# Mutating a minibinder against a phosphotransferase EIIB domain

The site on this target posed a problem of mixed chemistry: its helices presented positively charged arginines and lysines alongside hydrophobic side chains and threonine hydroxyls, with a glycine-containing loop nearby. Covering such a surface displaces water, which is favorable over nonpolar groups but costly for polar ones left without a partner. The target was a phosphotransferase system EIIB component type 2/3 domain-containing protein from Erysipelotrichales, and the binder was a helical minibinder of 91 residues.

Target sequence: MKKVIVACGNGVATSQTVAFRINRMLEKENITNVRVEAVNLRSLQRELHGALAYIDITNSHMDYGIPTVNGLAFLSGEHKEEAFQELIKIIKNR

Starting binder sequence: SLEMELKEFMEESKGLSSHEYAERALEAFKQMVAEAENGSYEEYLDFIEDGNIFFMLLILKSDLSKEEKKKYQARGMALFNYYIAELKARQ

Predicted complex (target, then binder):
Amino acid sequence: MKKVIVACGNGVATSQTVAFRINRMLEKENITNVRVEAVNLRSLQRELHGALAYIDITNSHMDYGIPTVNGLAFLSGEHKEEAFQELIKIIKNR
Amino acid sequence: SLEMELKEFMEESKGLSSHEYAERALEAFKQMVAEAENGSYEEYLDFIEDGNIFFMLLILKSDLSKEEKKKYQARGMALFNYYIAELKARQ
């Protein structure tokens, strides 16, 4: 099971909802070897160890040394398909 | 746009206490889900997701303390999980 990490700074509720949305989209594409996990920012650097990608919903543009997808698209719904295809490309380039 | 909808809600809520604002935000979540009740399974699920996101962002933008924000966001997640369970039970 490969992990993708999403985090937010005020608890994990927003990141949990984004993770749910992306995991639902992955399931629709029959991608079952990847799971999006919501974490809080305090544990982010620990949880990024071994992660396939990071979903950024903070608009921080921080470079964590792994592929990063603009997660704001999953919050708004606009351009979510474009962001999802970027994630798919990251998954498949492994 | 989501940002415009958040701004409009906050403008309409001026004068409310922080707790009144948060309760109104929770009611908005419920109303968004109710508006989708006769849609397809996927449409209803989209509204559950969108309503929860809208609520979470309204709580984040509030003047509530960090602990109060956590409590309201937990209530929102409980409601979200309730809607998901109810939707799955209908299949």
């Amino acid at each position: 099971m490969k992990k993708v990490i999403v985090a937010c700074g005020n608890g994990v509720a927003t990141s949990q909802t984004v993770a749910f949305r992306i995991n639902r989209m992955l399931e629709k594409e029959n991608i079952t070897n990847v799971r999006v996990e919501a974490v809080n920012l305090r544990s982010l650097q620990r949880e990024l160890h071994g992660a396939l990608a990071y979903i950024d919903i903070t608009n921080s543009h921080m470079d964590y040394g792994i592929p990063t997808v603009n997660g704001l698209a999953f919050l708004s719904g606009e351009h979510k398909e474009e962001a999802f295809q970027e994630l798919i490309k990251i998954i498949k380039n492994r | 746009s989501l940002e415009m909808e958040l701004k409009e809600f906050m403008e309409e809520s001026k004068g409310l206490s922080s707790h009144e604002y948060a309760e109104r935000a929770l009611e908005a979540f419920k109303q968004m889900v109710a508006e989708a009740e006769n849609g397809s399974y996927e449409e209803y699920l989209d509204f559950i997701e969108d309503g929860n996101i809208f609520f979470m962002l309204l709580i984040l933008k509030s003047d509530l303390s960090k602990e109060e924000k956590k409590k309201y966001q937990a209530r929102g997640m409980a409601l979200f999980n309730y809607y998901i369970a109810e939707l799955k039970a209908r299949q």

All structures and changes in binding described here were predicted, and none was measured.

In the starting model, binder helices 3 and 4 formed the interface. Each design was made from, and compared with, the parent sequence, meaning the top-ranked sequence at that point. All mutations were in the binder.

## Design 1: E49Y

E49Y ranked far worse than the starting sequence. Binder E49, on helix 3, had rested against target F20, R21 and R24 and formed salt bridges with both arginines. With tyrosine there, the binder could not be placed reliably on the target. The likely cause was that a bulky, neutral ring could not replace a carboxylate shared between positive charges.

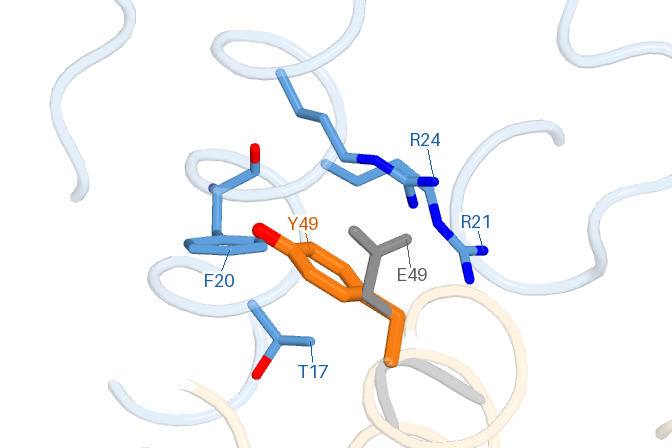
E49Y laid onto the earlier design's pose, with the old side chain in gray, the new one in orange and target T17, F20, R21 and R24 in blue. In every panel, a dashed line is a polar contact in that particular model; the description keeps to bonds found in a majority of the models.

## Design 2: K66D

Predicted binding was improved by K66D. On binder helix 4, the lysine had only grazed target N10, and the aspartate made no consistent contact, so no new interaction accounted for the gain. Removing a positive charge may have eased repulsion from a basic site that included target R42. K66D was carried forward.

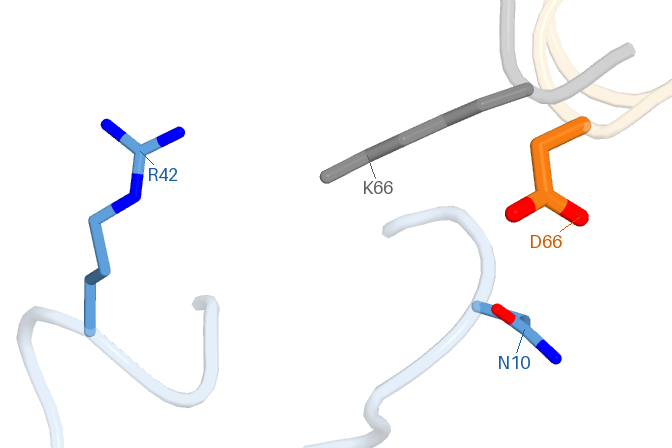
K66D, shown with target N10 and R42.

## Design 3: K88E

With K88E, predicted affinity was much lower. Binder K88, on helix 4, had no persistent contact with the target, yet the glutamate variant gave no dependable model of the complex. The contacts did not explain this loss, and the lysine was retained.

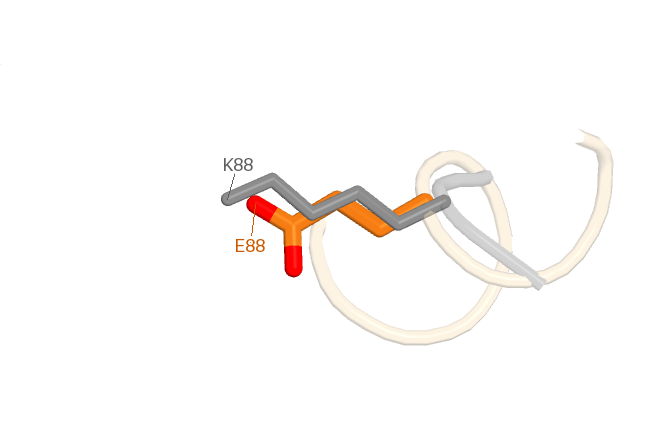
K88E, with no target residue near enough to be drawn.

## Design 4: L45E

L45E sharply reduced predicted binding. The leucine, on binder helix 3, had lain against target F20 and R24, whereas the variant's binding mode was uncertain. Although an arginine was close by, this position probably needed a nonpolar group to cover the phenyl ring and the hydrocarbon part of the arginine. A carboxylate would be costly to bury there.

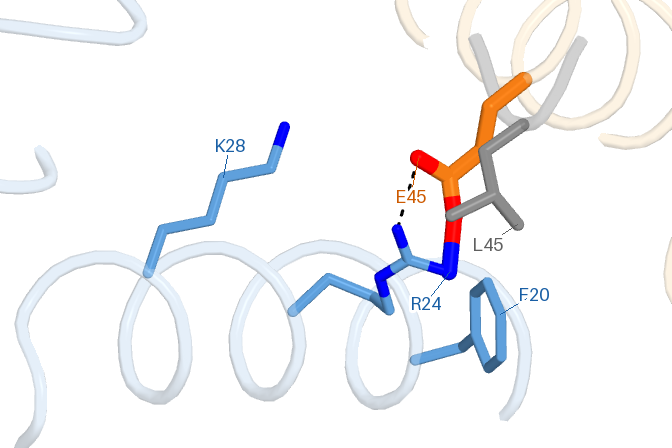
L45E beside target F20, R24 and K28.

## Design 5: E42D/L45V

The double mutation E42D/L45V ranked better. Both helix 3 side chains became shorter while keeping their chemical character. Binder D42 preserved the salt bridges to target R24 and K28, though not the backbone hydrogen bond with R24. Binder V45 still touched target R24 but no longer reached F20, and binder E49 lost its packing against R24 while keeping the salt bridge.

Shorter side chains may have given up less freedom on binding, but the gain could not be assigned to either mutation. Both entered the parent sequence.

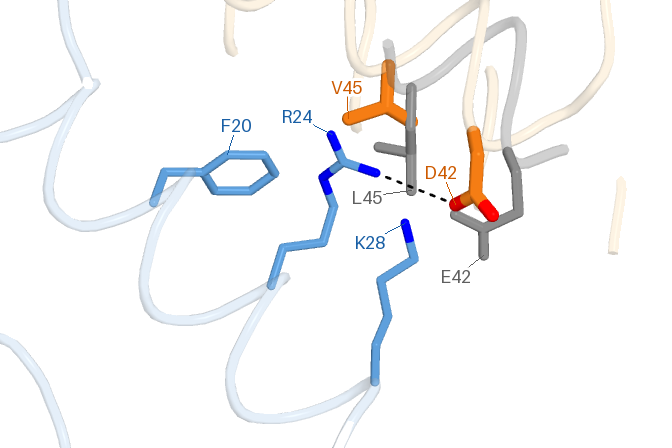
E42D/L45V, shown with target F20, R24 and K28.

## Design 6: D46W/E49V

Predicted affinity was far lower for D46W/E49V. On binder helix 3, D46 had paired with target R24, and E49 with both R21 and R24. Once both acids were replaced by hydrophobic residues, no well-defined complex emerged. Depriving the arginines of these partners was a plausible cause, although the share due to D46W was not isolated.

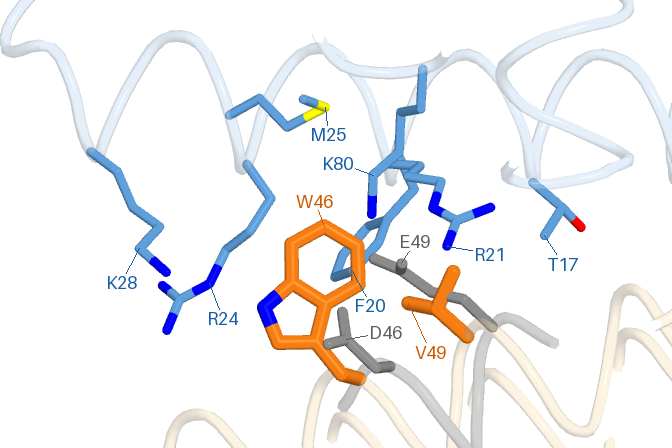
D46W/E49V among target residues including F20, R21, R24 and K80.

## Design 7: D50W

D50W ranked far below the parent sequence. The aspartate on binder helix 3 had formed a salt bridge with target R21, and the tryptophan variant had no trustworthy placement. The lost charge pair, the bulk of the indole ring, or both could have been responsible.

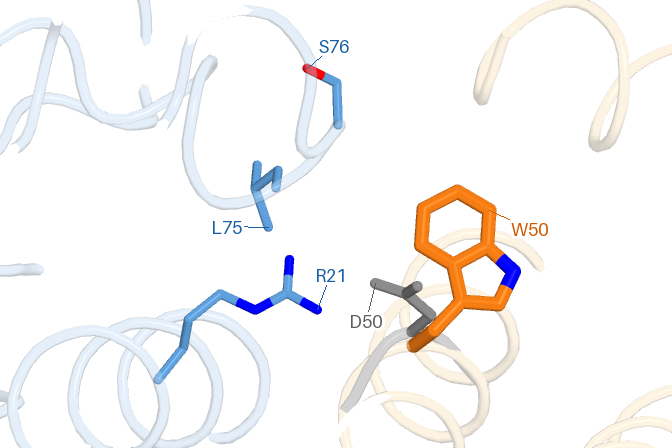
D50W, shown with target R21, L75 and S76.

## Design 8: E49L

Predicted binding was greatly reduced by E49L. Binder E49 had contacted target F20 while bridging R21 and R24, and leucine left the bound arrangement unresolved. Because leucine is roughly the size of glutamate, this suggested that the missing charge mattered and that tyrosine's bulk had not been the only problem at this position.

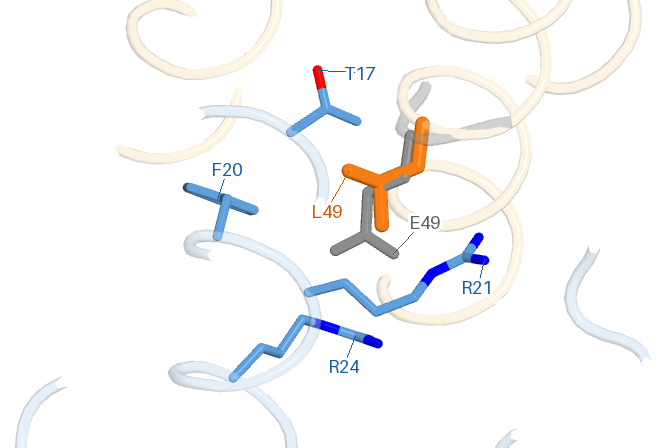
E49L facing target T17, F20, R21 and R24.

## Design 9: D42F

D42F gave a much lower predicted affinity. Binder D42 had formed salt bridges with target R24 and K28, and with phenylalanine the complex could not be modelled with confidence. Aromatic rings can interact with cations, but here one appeared to be a poor substitute for either aspartate or glutamate.

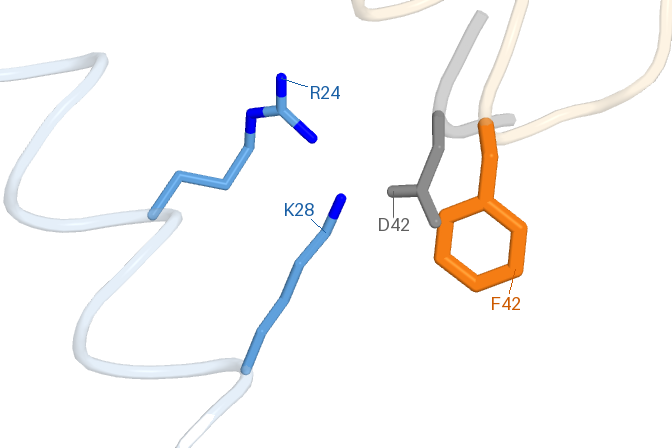
D42F beside target R24 and K28.

## Design 10: K70T

K70T left predicted binding essentially unchanged. The lysine on binder helix 4 had made only glancing contact with target N10, and threonine made none that persisted. That contact seemed to contribute little in this parent sequence, and the mutation was not kept.

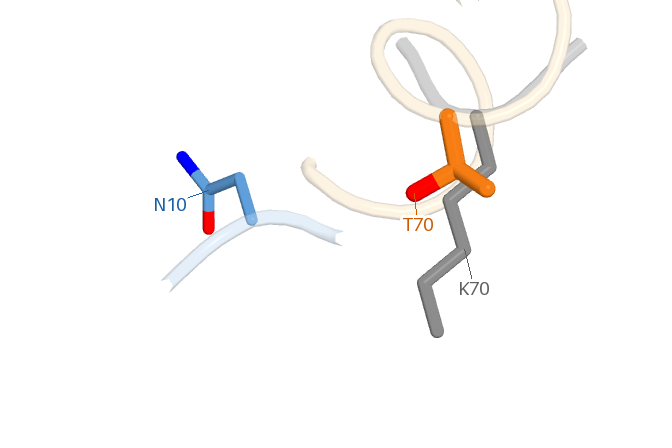
K70T, shown with target N10.

## Design 11: D66N

D66N ranked about level with the parent sequence. Binder D66 by now brushed target N10, and asparagine did the same. Since the neutral amide served as well as the acid, the earlier benefit of K66D probably came from removing the lysine more than from adding a negative charge. D66 stayed.

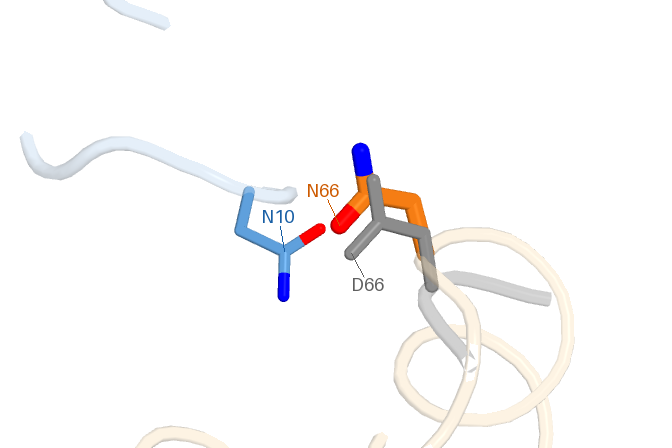
D66N near target N10.

## Design 12: M56S

Predicted affinity was much higher with M56S. The methionine on binder helix 3 had contacted target A13. Serine kept that contact, and also touched and hydrogen-bonded to target T14. Further contacts appeared between binder L2 and target L75, binder E49 and target T17, and binder L57 and target T14.

The small side chain may have let the surfaces settle closer together while its hydroxyl supplied a partner for the threonine. M56S became part of the parent sequence.

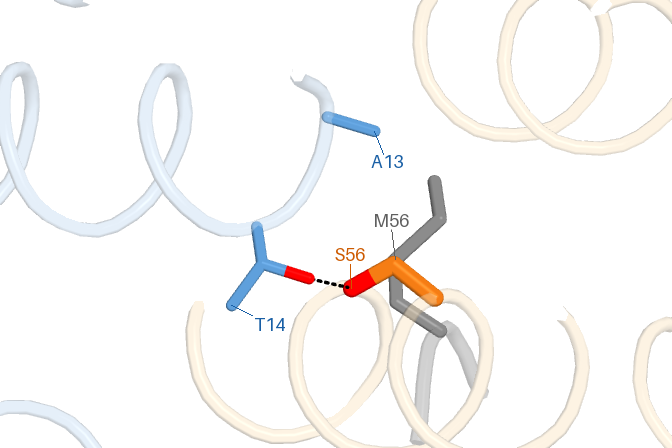
M56S, shown with target A13 and T14.

## Design 13: D46E

D46E made little difference to predicted binding. In this parent sequence, binder D46 formed salt bridges with target R24 and K80, whereas glutamate retained only the one to K80. The change may have been tolerated because binder D42 and E49 still paired with R24. The aspartate was kept.

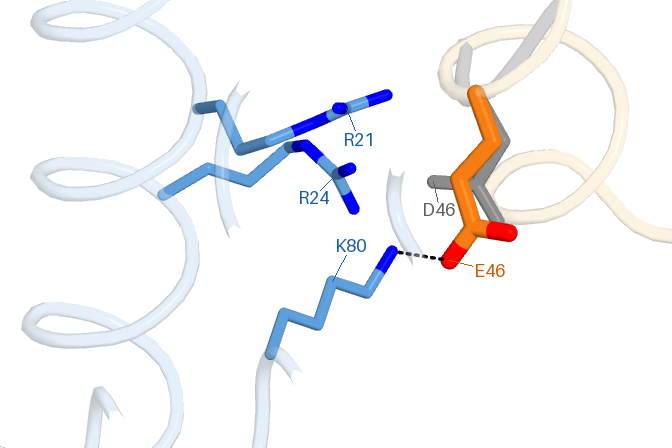
D46E among target R21, R24 and K80.

## Design 14: F80V

F80V ranked far worse. The phenylalanine on binder helix 4 had nestled against target T17 and F20, but valine made no lasting contact. Binder L2 also lost target L75 and S76, and binder S56 lost target A13. Valine was presumably too short to fill the ring's space, and the other losses suggested that the binder had shifted.

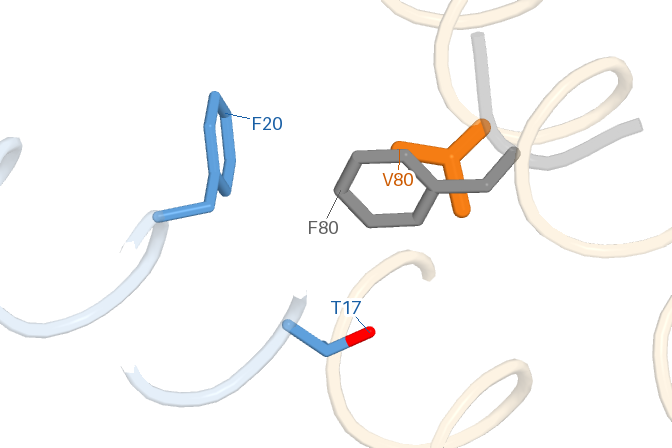
F80V opposite target T17 and F20.

## Design 15: E49R

For E49R, predicted binding fell steeply. Binder E49 had touched target T17 and F20 and paired with R21 and R24, while the arginine variant had no reliable bound orientation. Reversing the charge probably turned attraction into repulsion. Together with the tyrosine and leucine results, this pointed to a need for the carboxylate.

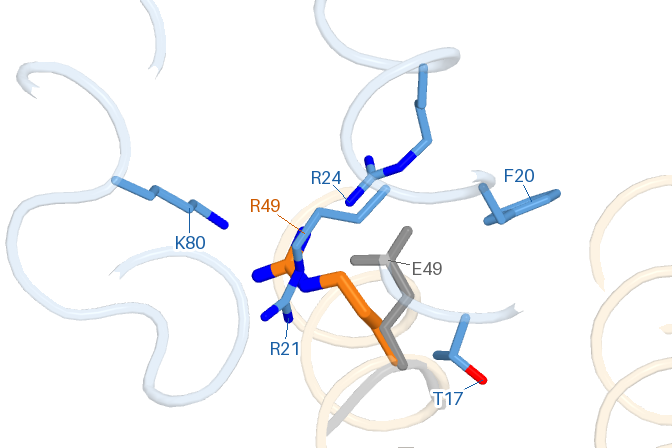
E49R laid onto the earlier design's pose, with target T17, F20, R21, R24 and K80.

## Design 16: D42E/L57H

D42E/L57H lowered predicted affinity. Binder E42 kept the salt bridges to target R24 and K28 and added packing against K28. Binder H57, also on helix 3, kept the leucine's contact with target T14 and reached L75 as well. However, binder S56 lost its hydrogen bond to target T14, and binder L2 lost contact with target S76.

These indirect losses may have outweighed the added contacts. Neither mutation was tested alone, and neither was carried forward.

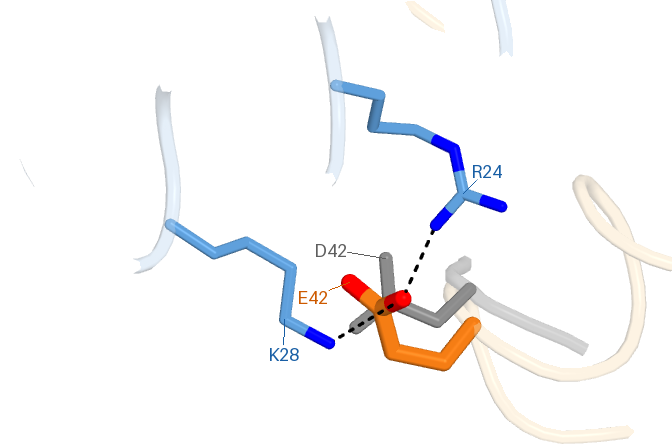
D42E, shown with target R24 and K28.

## Design 17: F80W

Predicted affinity dropped markedly with F80W. Tryptophan maintained the phenylalanine's contact with target F20 but not with T17. Binder S56 lost both its contact with target A13 and its hydrogen bond to T14, and binder L57 also parted from T14. The larger ring may have wedged that part of helix 3 away from the target.

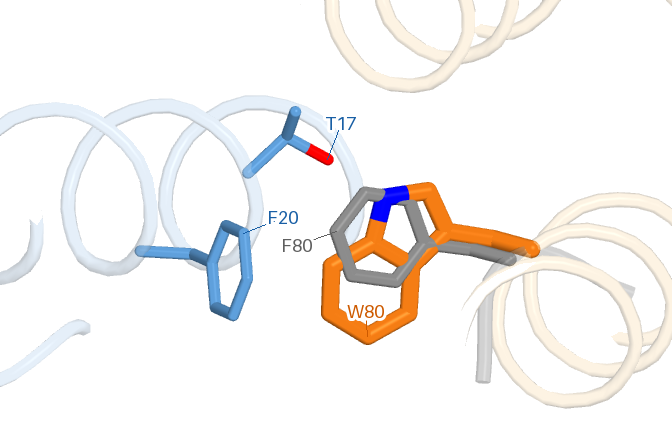
F80W beside target T17 and F20.

## Design 18: F80Y

F80Y ranked much worse than the parent sequence. Where binder F80 had sat against target T17 and F20, tyrosine yielded no credible bound structure. Its extra hydroxyl may have lacked room or a hydrogen-bonding partner. Taken with valine and tryptophan, this suggested a space closely fitted to phenylalanine.

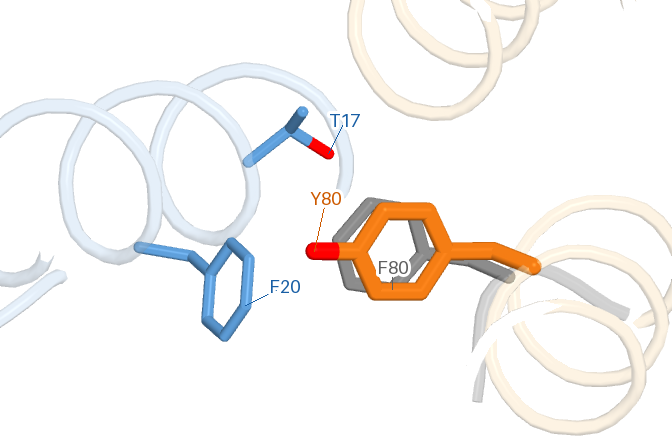
F80Y, shown with target T17 and F20.

## The final sequence

Design 12 ranked best overall, carrying E42D/L45V/M56S/K66D. Its predicted binding was greatly improved over the start, and its interface was modelled with confidence.

Final binder sequence: SLEMELKEFMEESKGLSSHEYAERALEAFKQMVAEAENGSYDEYVDFIEDGNIFFSLLILKSDLSDEEKKKYQARGMALFNYYIAELKARQ

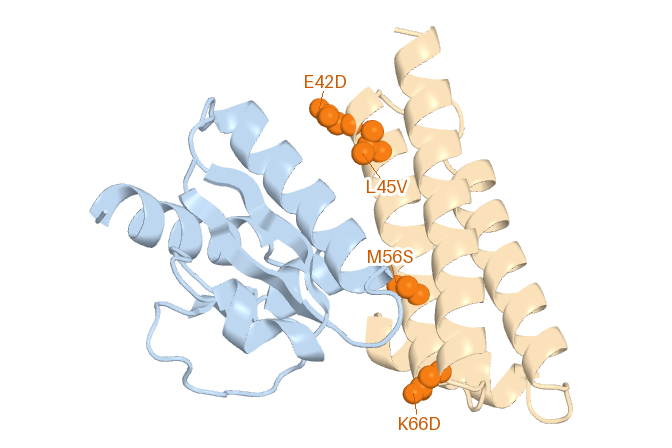
The whole final complex, with the target in pale blue, the binder in pale orange and the side chains that differ from the start as orange spheres.

## What the predictions favored

The predictions favored an acidic face on binder helix 3, with D42, D46, E49 and D50 meeting target R21, R24, K28 and K80. The evidence was strongest for E49, where aromatic, aliphatic and basic replacements all ranked far worse. Position 46 accepted either acid. Within this charged patch, position 45 favored a nonpolar side chain, leucine or valine, over glutamate.

Elsewhere, fit appeared to matter most. Small, polar serine at binder position 56 suited target A13 and T14, and phenylalanine at position 80 suited target T17 and F20. Binder N52, I53, M77 and I84 also lined this region but were never varied. At the edge, position 66 favored aspartate over lysine, and asparagine did about as well as aspartate.

The predictions argued against exchanging the interface acids for hydrophobic residues, placing a long methionine at position 56, or making F80 smaller, larger or more polar. They also gave no support to adding acids indiscriminately, since glutamate at binder positions 45 and 88 greatly reduced predicted binding to this basic site.